# Designing a minibinder for an HMG box protein

The starting design is a 63-residue minibinder with three helices. The first two lie against the target, an HMG box domain-containing protein from Pomacea canaliculata.

Target sequence: MAYKLLAEEEYQDYKQKFLVFLDGLSEEEKAQLHDERLKMARHDRLRDKQELYDLGKPKRPPNGYMAFVRSSLHERGDVPMKQFMKELADCWRNIPKEEKEIYEEDARIEREKYKKELEEWEKKMIEIGREDVVRKSSFVKAKRT

Starting binder: MEIDDETDFEMLADVILDIGDDTDDDDVDDVDVIVAVFSDDVEHLSPSSRRFLRRIMRALRRR

Along the binder's first helix, Glu6, Phe9, Ile16 and Leu17 cover a target surface running from Arg60 through Met66 to Leu73, while Glu10, Asp18 and Asp21 form salt bridges with the target's Arg70, Lys49 and Arg60. On its second helix, Val31 and Ile34 meet target Tyr65, Asp32 pairs with target Arg93, and Phe38 rests on target Met81, Lys82 and Met85.

All structures and effects on binding here come from computation, not measurement. Each step changes binder residues in the running best.

1. What do L17A and D21E do in the first helix? They are predicted to boost binding and become the running best. Ala17 gives up leucine's broad contact and only grazes target Arg60, while Glu21 switches its salt bridge from there to target Arg135. The binder shifts, bringing its Phe9 onto target Met66, which may help offset the lost packing.

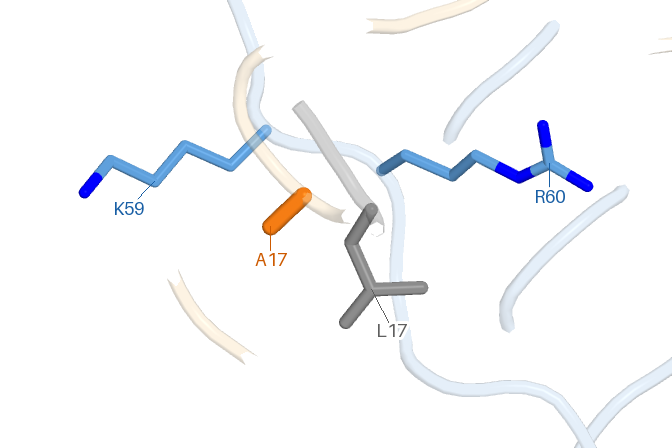
L17A near target Lys59 and Arg60, with the old side chain gray, the new one orange and target residues blue. Here and below, any dashes link polar atoms that lie close in one sampled model; the description keeps to bonds found in a majority of the models.

2. How do G20E and D30Y fare? The pair scores above the running best and is kept. Glu20 takes over hydrogen bonding to target Asn63 from binder position 30, where the new tyrosine makes only light contact. The pose adjusts, and binder Glu21 gains a salt bridge with target Arg60. Added negative charge plausibly suits this arginine-rich region.

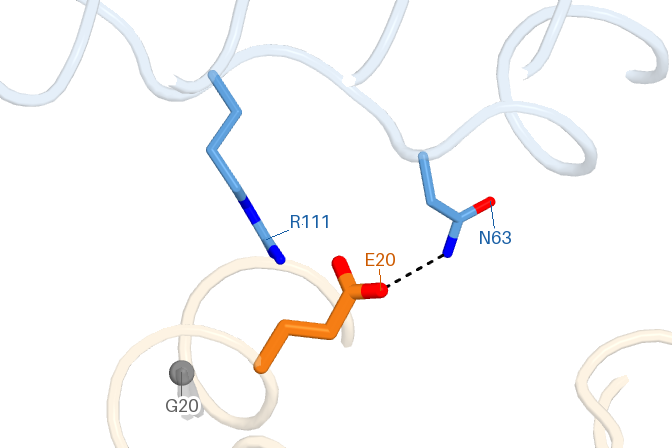
G20E beside target Asn63 and Arg111.

3. What about V31P and I34V in the second helix? The predicted effect is positive, and both carry forward. Pro31 retains target Tyr65 and Ala89 while trading Arg93 for Trp92, and Val34 adds target Met85. The compact side chains may seat the helix more closely, since binder Tyr30, Val35 and Ser39 now settle onto target Tyr65, Met85 and Lys82.

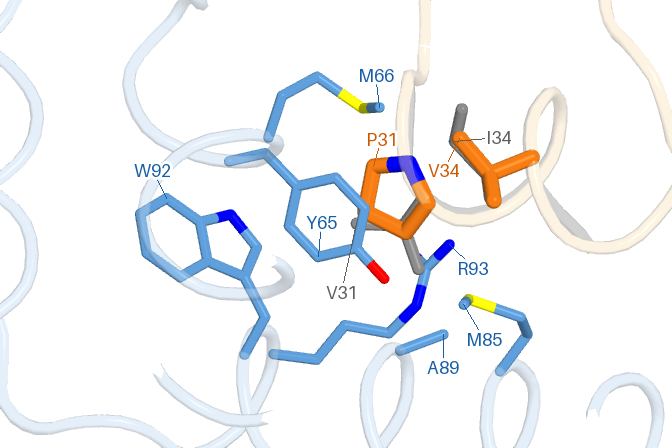
V31P and I34V among target Tyr65, Met66, Met85, Ala89, Trp92 and Arg93.

4. What follows from E10S, A17P, E20Y and M57F? This variant is predicted to bind worse and is dropped. In a different pose, Tyr20 nestles along the target's Arg60 to Asn63 loop, but the salt bridges to target Arg70 and Arg111 disappear, perhaps outweighing that gain. Pro17 loses hold of target Arg60, and position 57 stays outside the interface.

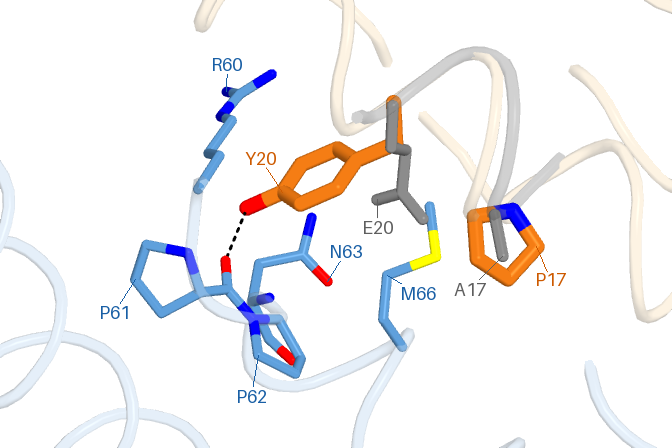
E20Y and A17P by target Arg60 to Asn63 and Met66.

5. How does the design take D4F, E10Y, P31F and S39F? It scores far below the running best. Phe4 finds target Leu73 and Met81, but Tyr10 reduces the salt bridge with target Arg70 to a hydrogen bond, Phe31 loses target Trp92, and Phe39 leaves target Lys82. The binder shifts, suggesting that the bulky rings disturb its fit.

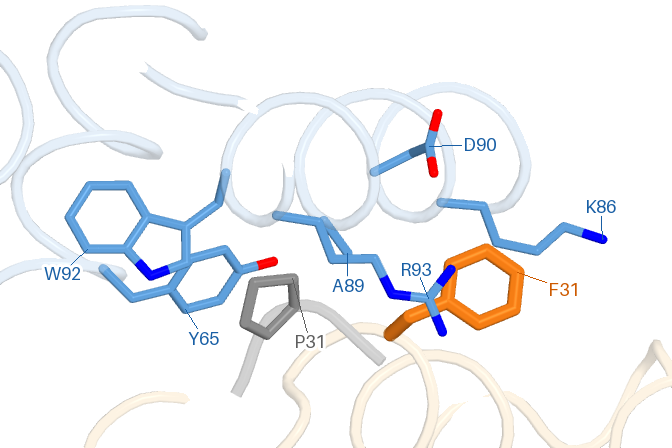
P31F near target Tyr65, Ala89, Trp92 and Arg93.

6. What is the effect of E6Q, E10K, A13G and L60I? Together they are predicted to diminish binding. Lys10 cannot keep glutamate's salt bridge with the positive target Arg70, and Gln6 loosens from target Leu73. Gly13 makes the same faint contacts as alanine but may destabilize the helix, while position 60 of the binder remains uninvolved.

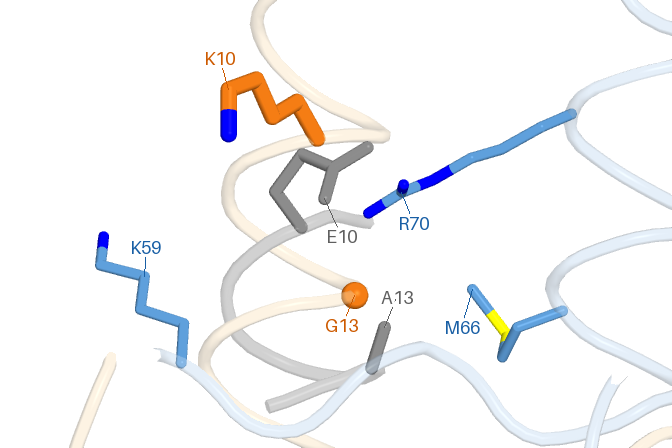
E10K and A13G with target Lys59, Met66 and Arg70.

7. Where do M1Y and Y30N lead? The predicted effect is strongly negative. Binder position 1 has no lasting contact either way, whereas Asn30 loses the tyrosine's packing against target Asn63 and Tyr65. As the pose moves, binder Glu20 and Val35 part from target Arg111 and Met85. The missing ring is the likelier cause, though it is not tested alone.

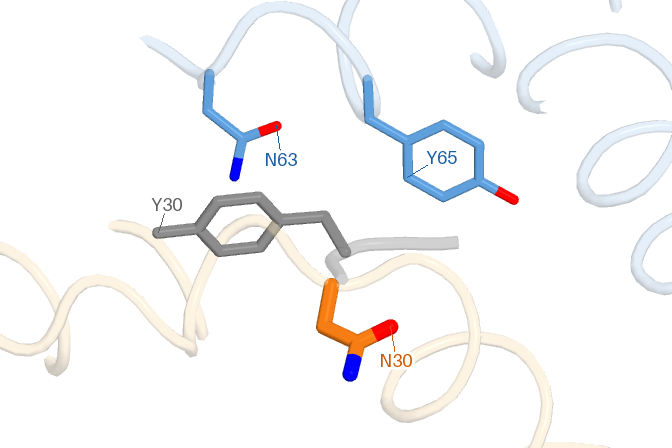
Y30N next to target Asn63 and Tyr65.

8. What comes of D5S, D26P and R62A? The result is predicted to bind better and becomes the running best. Ser5 only brushes target Met81, much as aspartate did, and the other two positions have no stable partner before or after. Pro26 might stiffen its loop, but the contacts do not explain the gain.

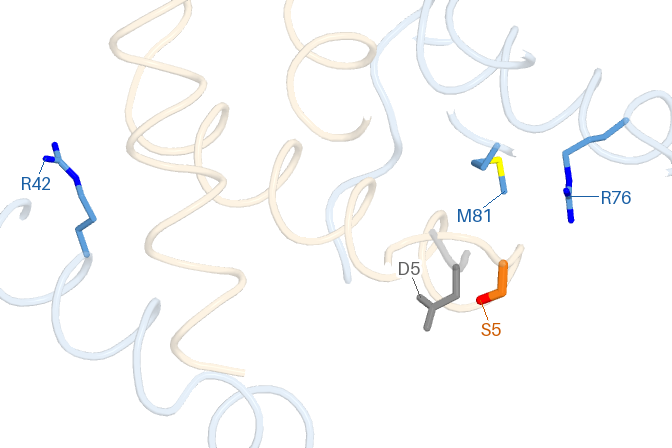
D5S with target Arg42, Arg76 and Met81.

9. How do E6K, E21L, F38Y and R55E compare? They score below the running best. Leu21 cannot keep the salt bridge and hydrogen bond that glutamate by now makes with target Lys57 and Tyr114, and Lys6 leaves target Leu73. These losses seem the likelier explanation, since Tyr38 keeps phenylalanine's partners and Glu55 lies outside the interface.

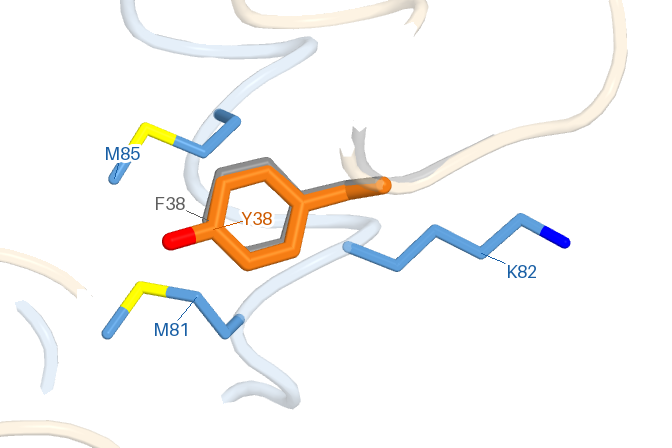
F38Y against target Met81, Lys82 and Met85.

10. What happens with D18S and R55Q? Predicted binding is about the same, so the running best stands. Ser18 hydrogen bonds to target Lys49, which aspartate now only skims, but this brings no evident advantage. Position 55, in the binder's third helix, still has no partner.

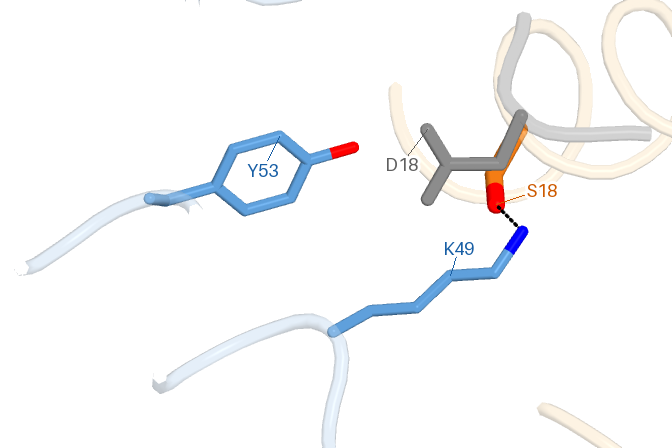
D18S near target Lys49 and Tyr53.

11. What do I3L, V15E, D18F and V42P bring? They are predicted to boost binding, and all four are kept. Glu15 forms a salt bridge with target Lys49 where valine had no partner, and binder Asp14 turns from target Lys59 to join it. Phe18 replaces a glancing contact by lying against target Lys49 and Leu52. This pairing of charge and nonpolar cover probably helps, while the loop changes add no contact of their own.

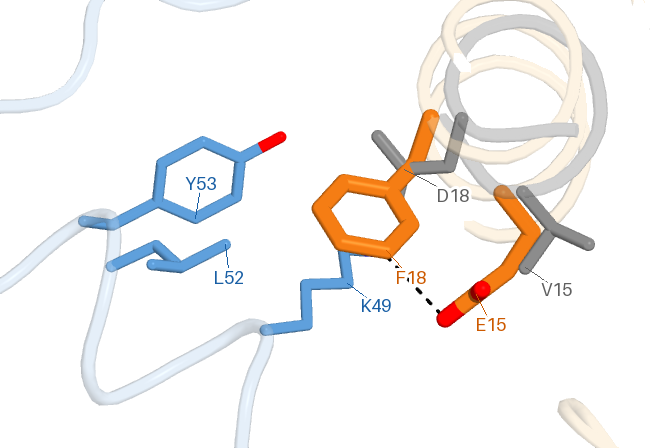
D18F and V15E beside target Lys49, Leu52 and Tyr53.

12. How about F9V, A17V, E21W and S39W? The variant is predicted to bind far worse. It cannot be placed reliably, so only the old contacts offer clues. Valine is probably too small to replace binder Phe9 across target Met66, Val69, Arg70 and Leu73, and tryptophan cannot reproduce Glu21's salt bridges with target Lys57 and Arg135.

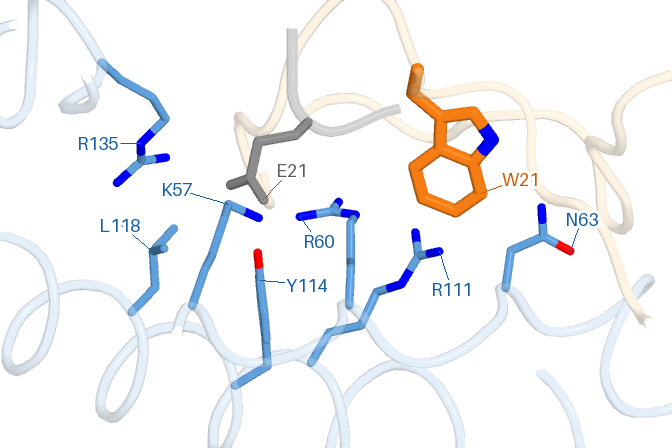
E21W, laid onto the earlier pose, near target Lys57, Tyr114 and Arg135.

13. What results from E21A, D24P and P31R? The set scores far below the running best. Ala21 touches target Arg60 but gives up Lys57, Tyr114 and Arg135, and Pro24 stays out of contact. Arg31 keeps target Tyr65 while losing Ala89 and Trp92. Its positive charge may also explain why neighboring binder Asp32 separates from target Arg93.

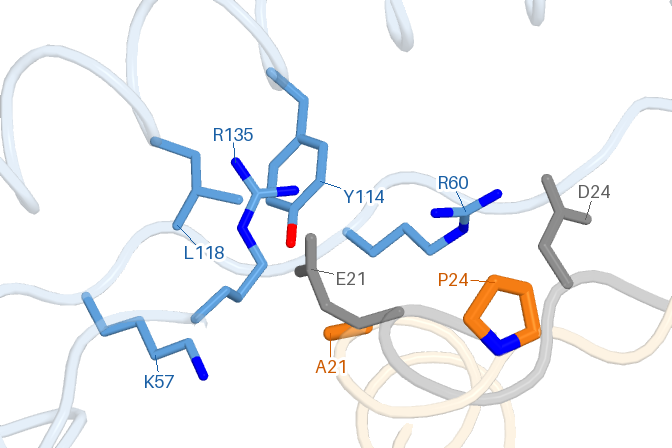
E21A and D24P with target Lys57, Arg60, Tyr114 and Arg135.

14. How does the binder respond to E2V and T7S? It scores about level with the running best, and neither change is kept. Neither position engages the target before or after. Binder Glu21 loses its salt bridge to target Lys57, which suggests that this particular pairing is dispensable.

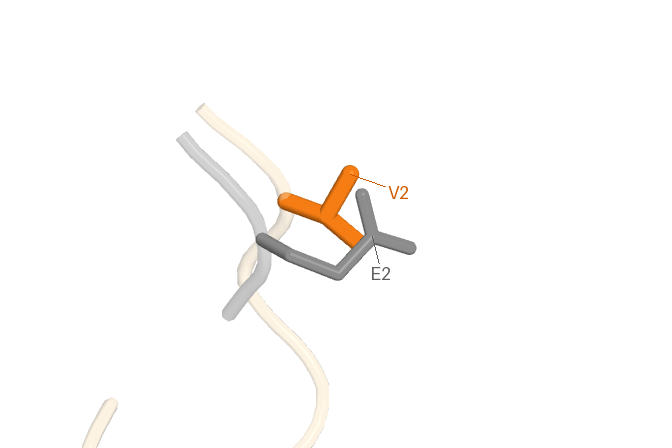
E2V, with no target residue near enough to draw.

15. What do E6W, F9R and V35R do? They are predicted to diminish binding sharply, and no dependable pose emerges. Binder Glu6 made only light contact, but Phe9 filled the patch around target Val69, and Val35 rested on target Met85 and Lys86. Arginine likely fits poorly on these nonpolar surfaces bordered by positive charge.

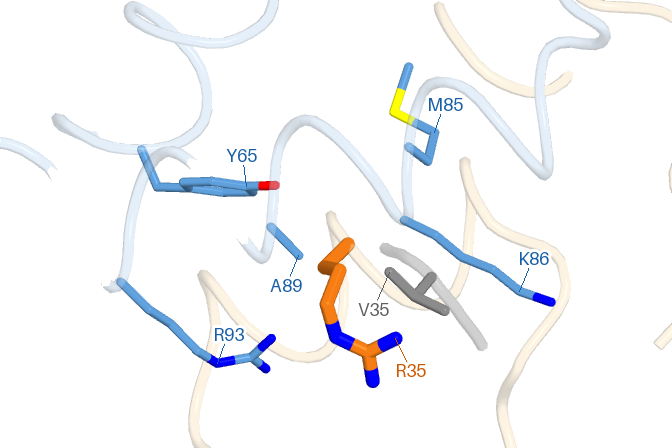
V35R, laid onto the earlier pose, near target Tyr65, Met85 and Lys86.

16. How do E15D and E20R turn out? Their predicted effect is strongly negative. Asp15 preserves the salt bridge with target Lys49. Arg20, however, loses glutamate's bonds to target Asn63 and Arg111 and puts a positive charge close to target Arg60 and Arg111, so repulsion is a likely contributor.

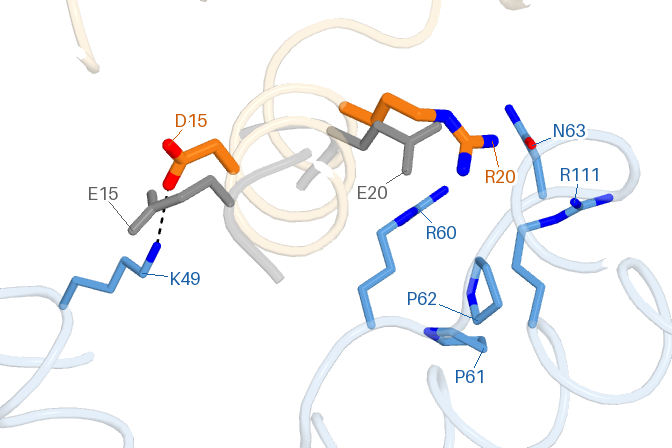
E20R and E15D with target Lys49, Arg60, Asn63 and Arg111.

17. What about D4F with E20T? This pair is predicted to bind worse. Thr20 hydrogen bonds to target Arg60 in place of glutamate's links to Asn63 and Arg111, and Phe4 loses aspartate's hydrogen bond to the backbone of target Met81. Binder Asp24 picks up salt bridges with both arginines, apparently without making up the difference.

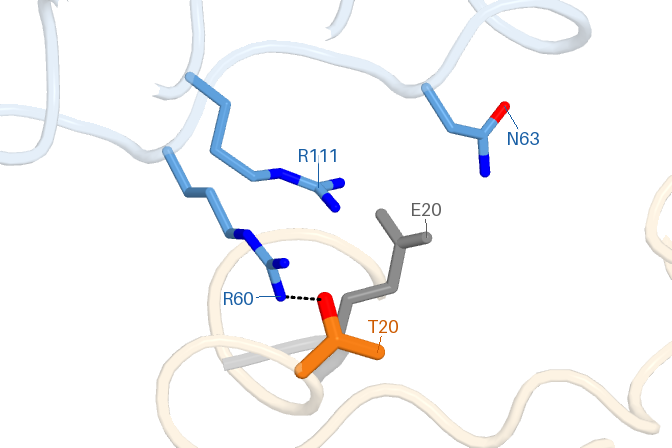
E20T among target Arg60, Asn63 and Arg111.

18. Where do D4S, E10Y, D14E and E15V leave the design? It scores far below the running best. Ser4, Tyr10 and Val15 lose the acids' links to target Met81, Arg70 and Lys49, while Glu14 moves from target Lys49 to Arg42. Binder Phe18 also lifts away as the pose shifts, suggesting that the acids help align the first helix.

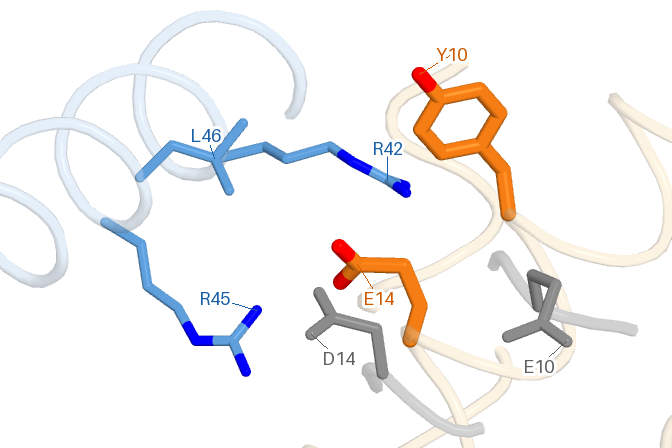
D14E and E10Y with target Arg42, Arg45 and Leu46.

The overall best is the design from step 11, which also carries the changes from steps 1, 2, 3 and 8. It is predicted to bind far better than the start, with a confidently modelled interface.

Final binder: MELDSETDFEMLADEIAFIEEDTDDPDVDYPDVVVAVFSDDPEHLSPSSRRFLRRIMRALRAR

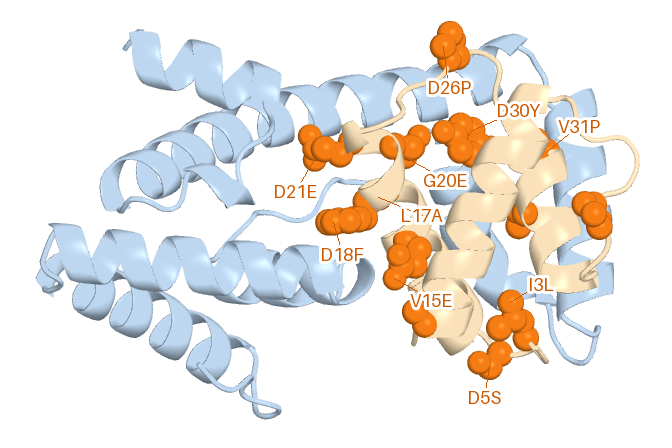
The final complex, with the target pale blue, the binder pale orange and side chains that differ from the start as orange spheres.

Against this target, the predictions favor a nonpolar center flanked by acids. Binder Phe9 and Ile16 cover the surface around target Met66. On the second helix, aromatic Tyr30 and Phe38 and compact Pro31, Val34 and Val35 fit the patch formed by target Tyr65, Met81, Met85 and Trp92. Around this center, binder Glu10 pairs with target Arg70, Glu20 with target Asn63 and Arg111, Glu21 with target Tyr114 and Arg135, and Asp32 with target Arg93. Binder acids at 14 and 15 and a ring at 18 surround target Lys49.

The predictions disfavor removing the binder's acids at 10, 20 and 21, losing its rings at 9 and 30, adding bulk at 31, and placing positive side chains on the binding face. Every step combines changes, so these preferences are inferences, firmest where several variants agree.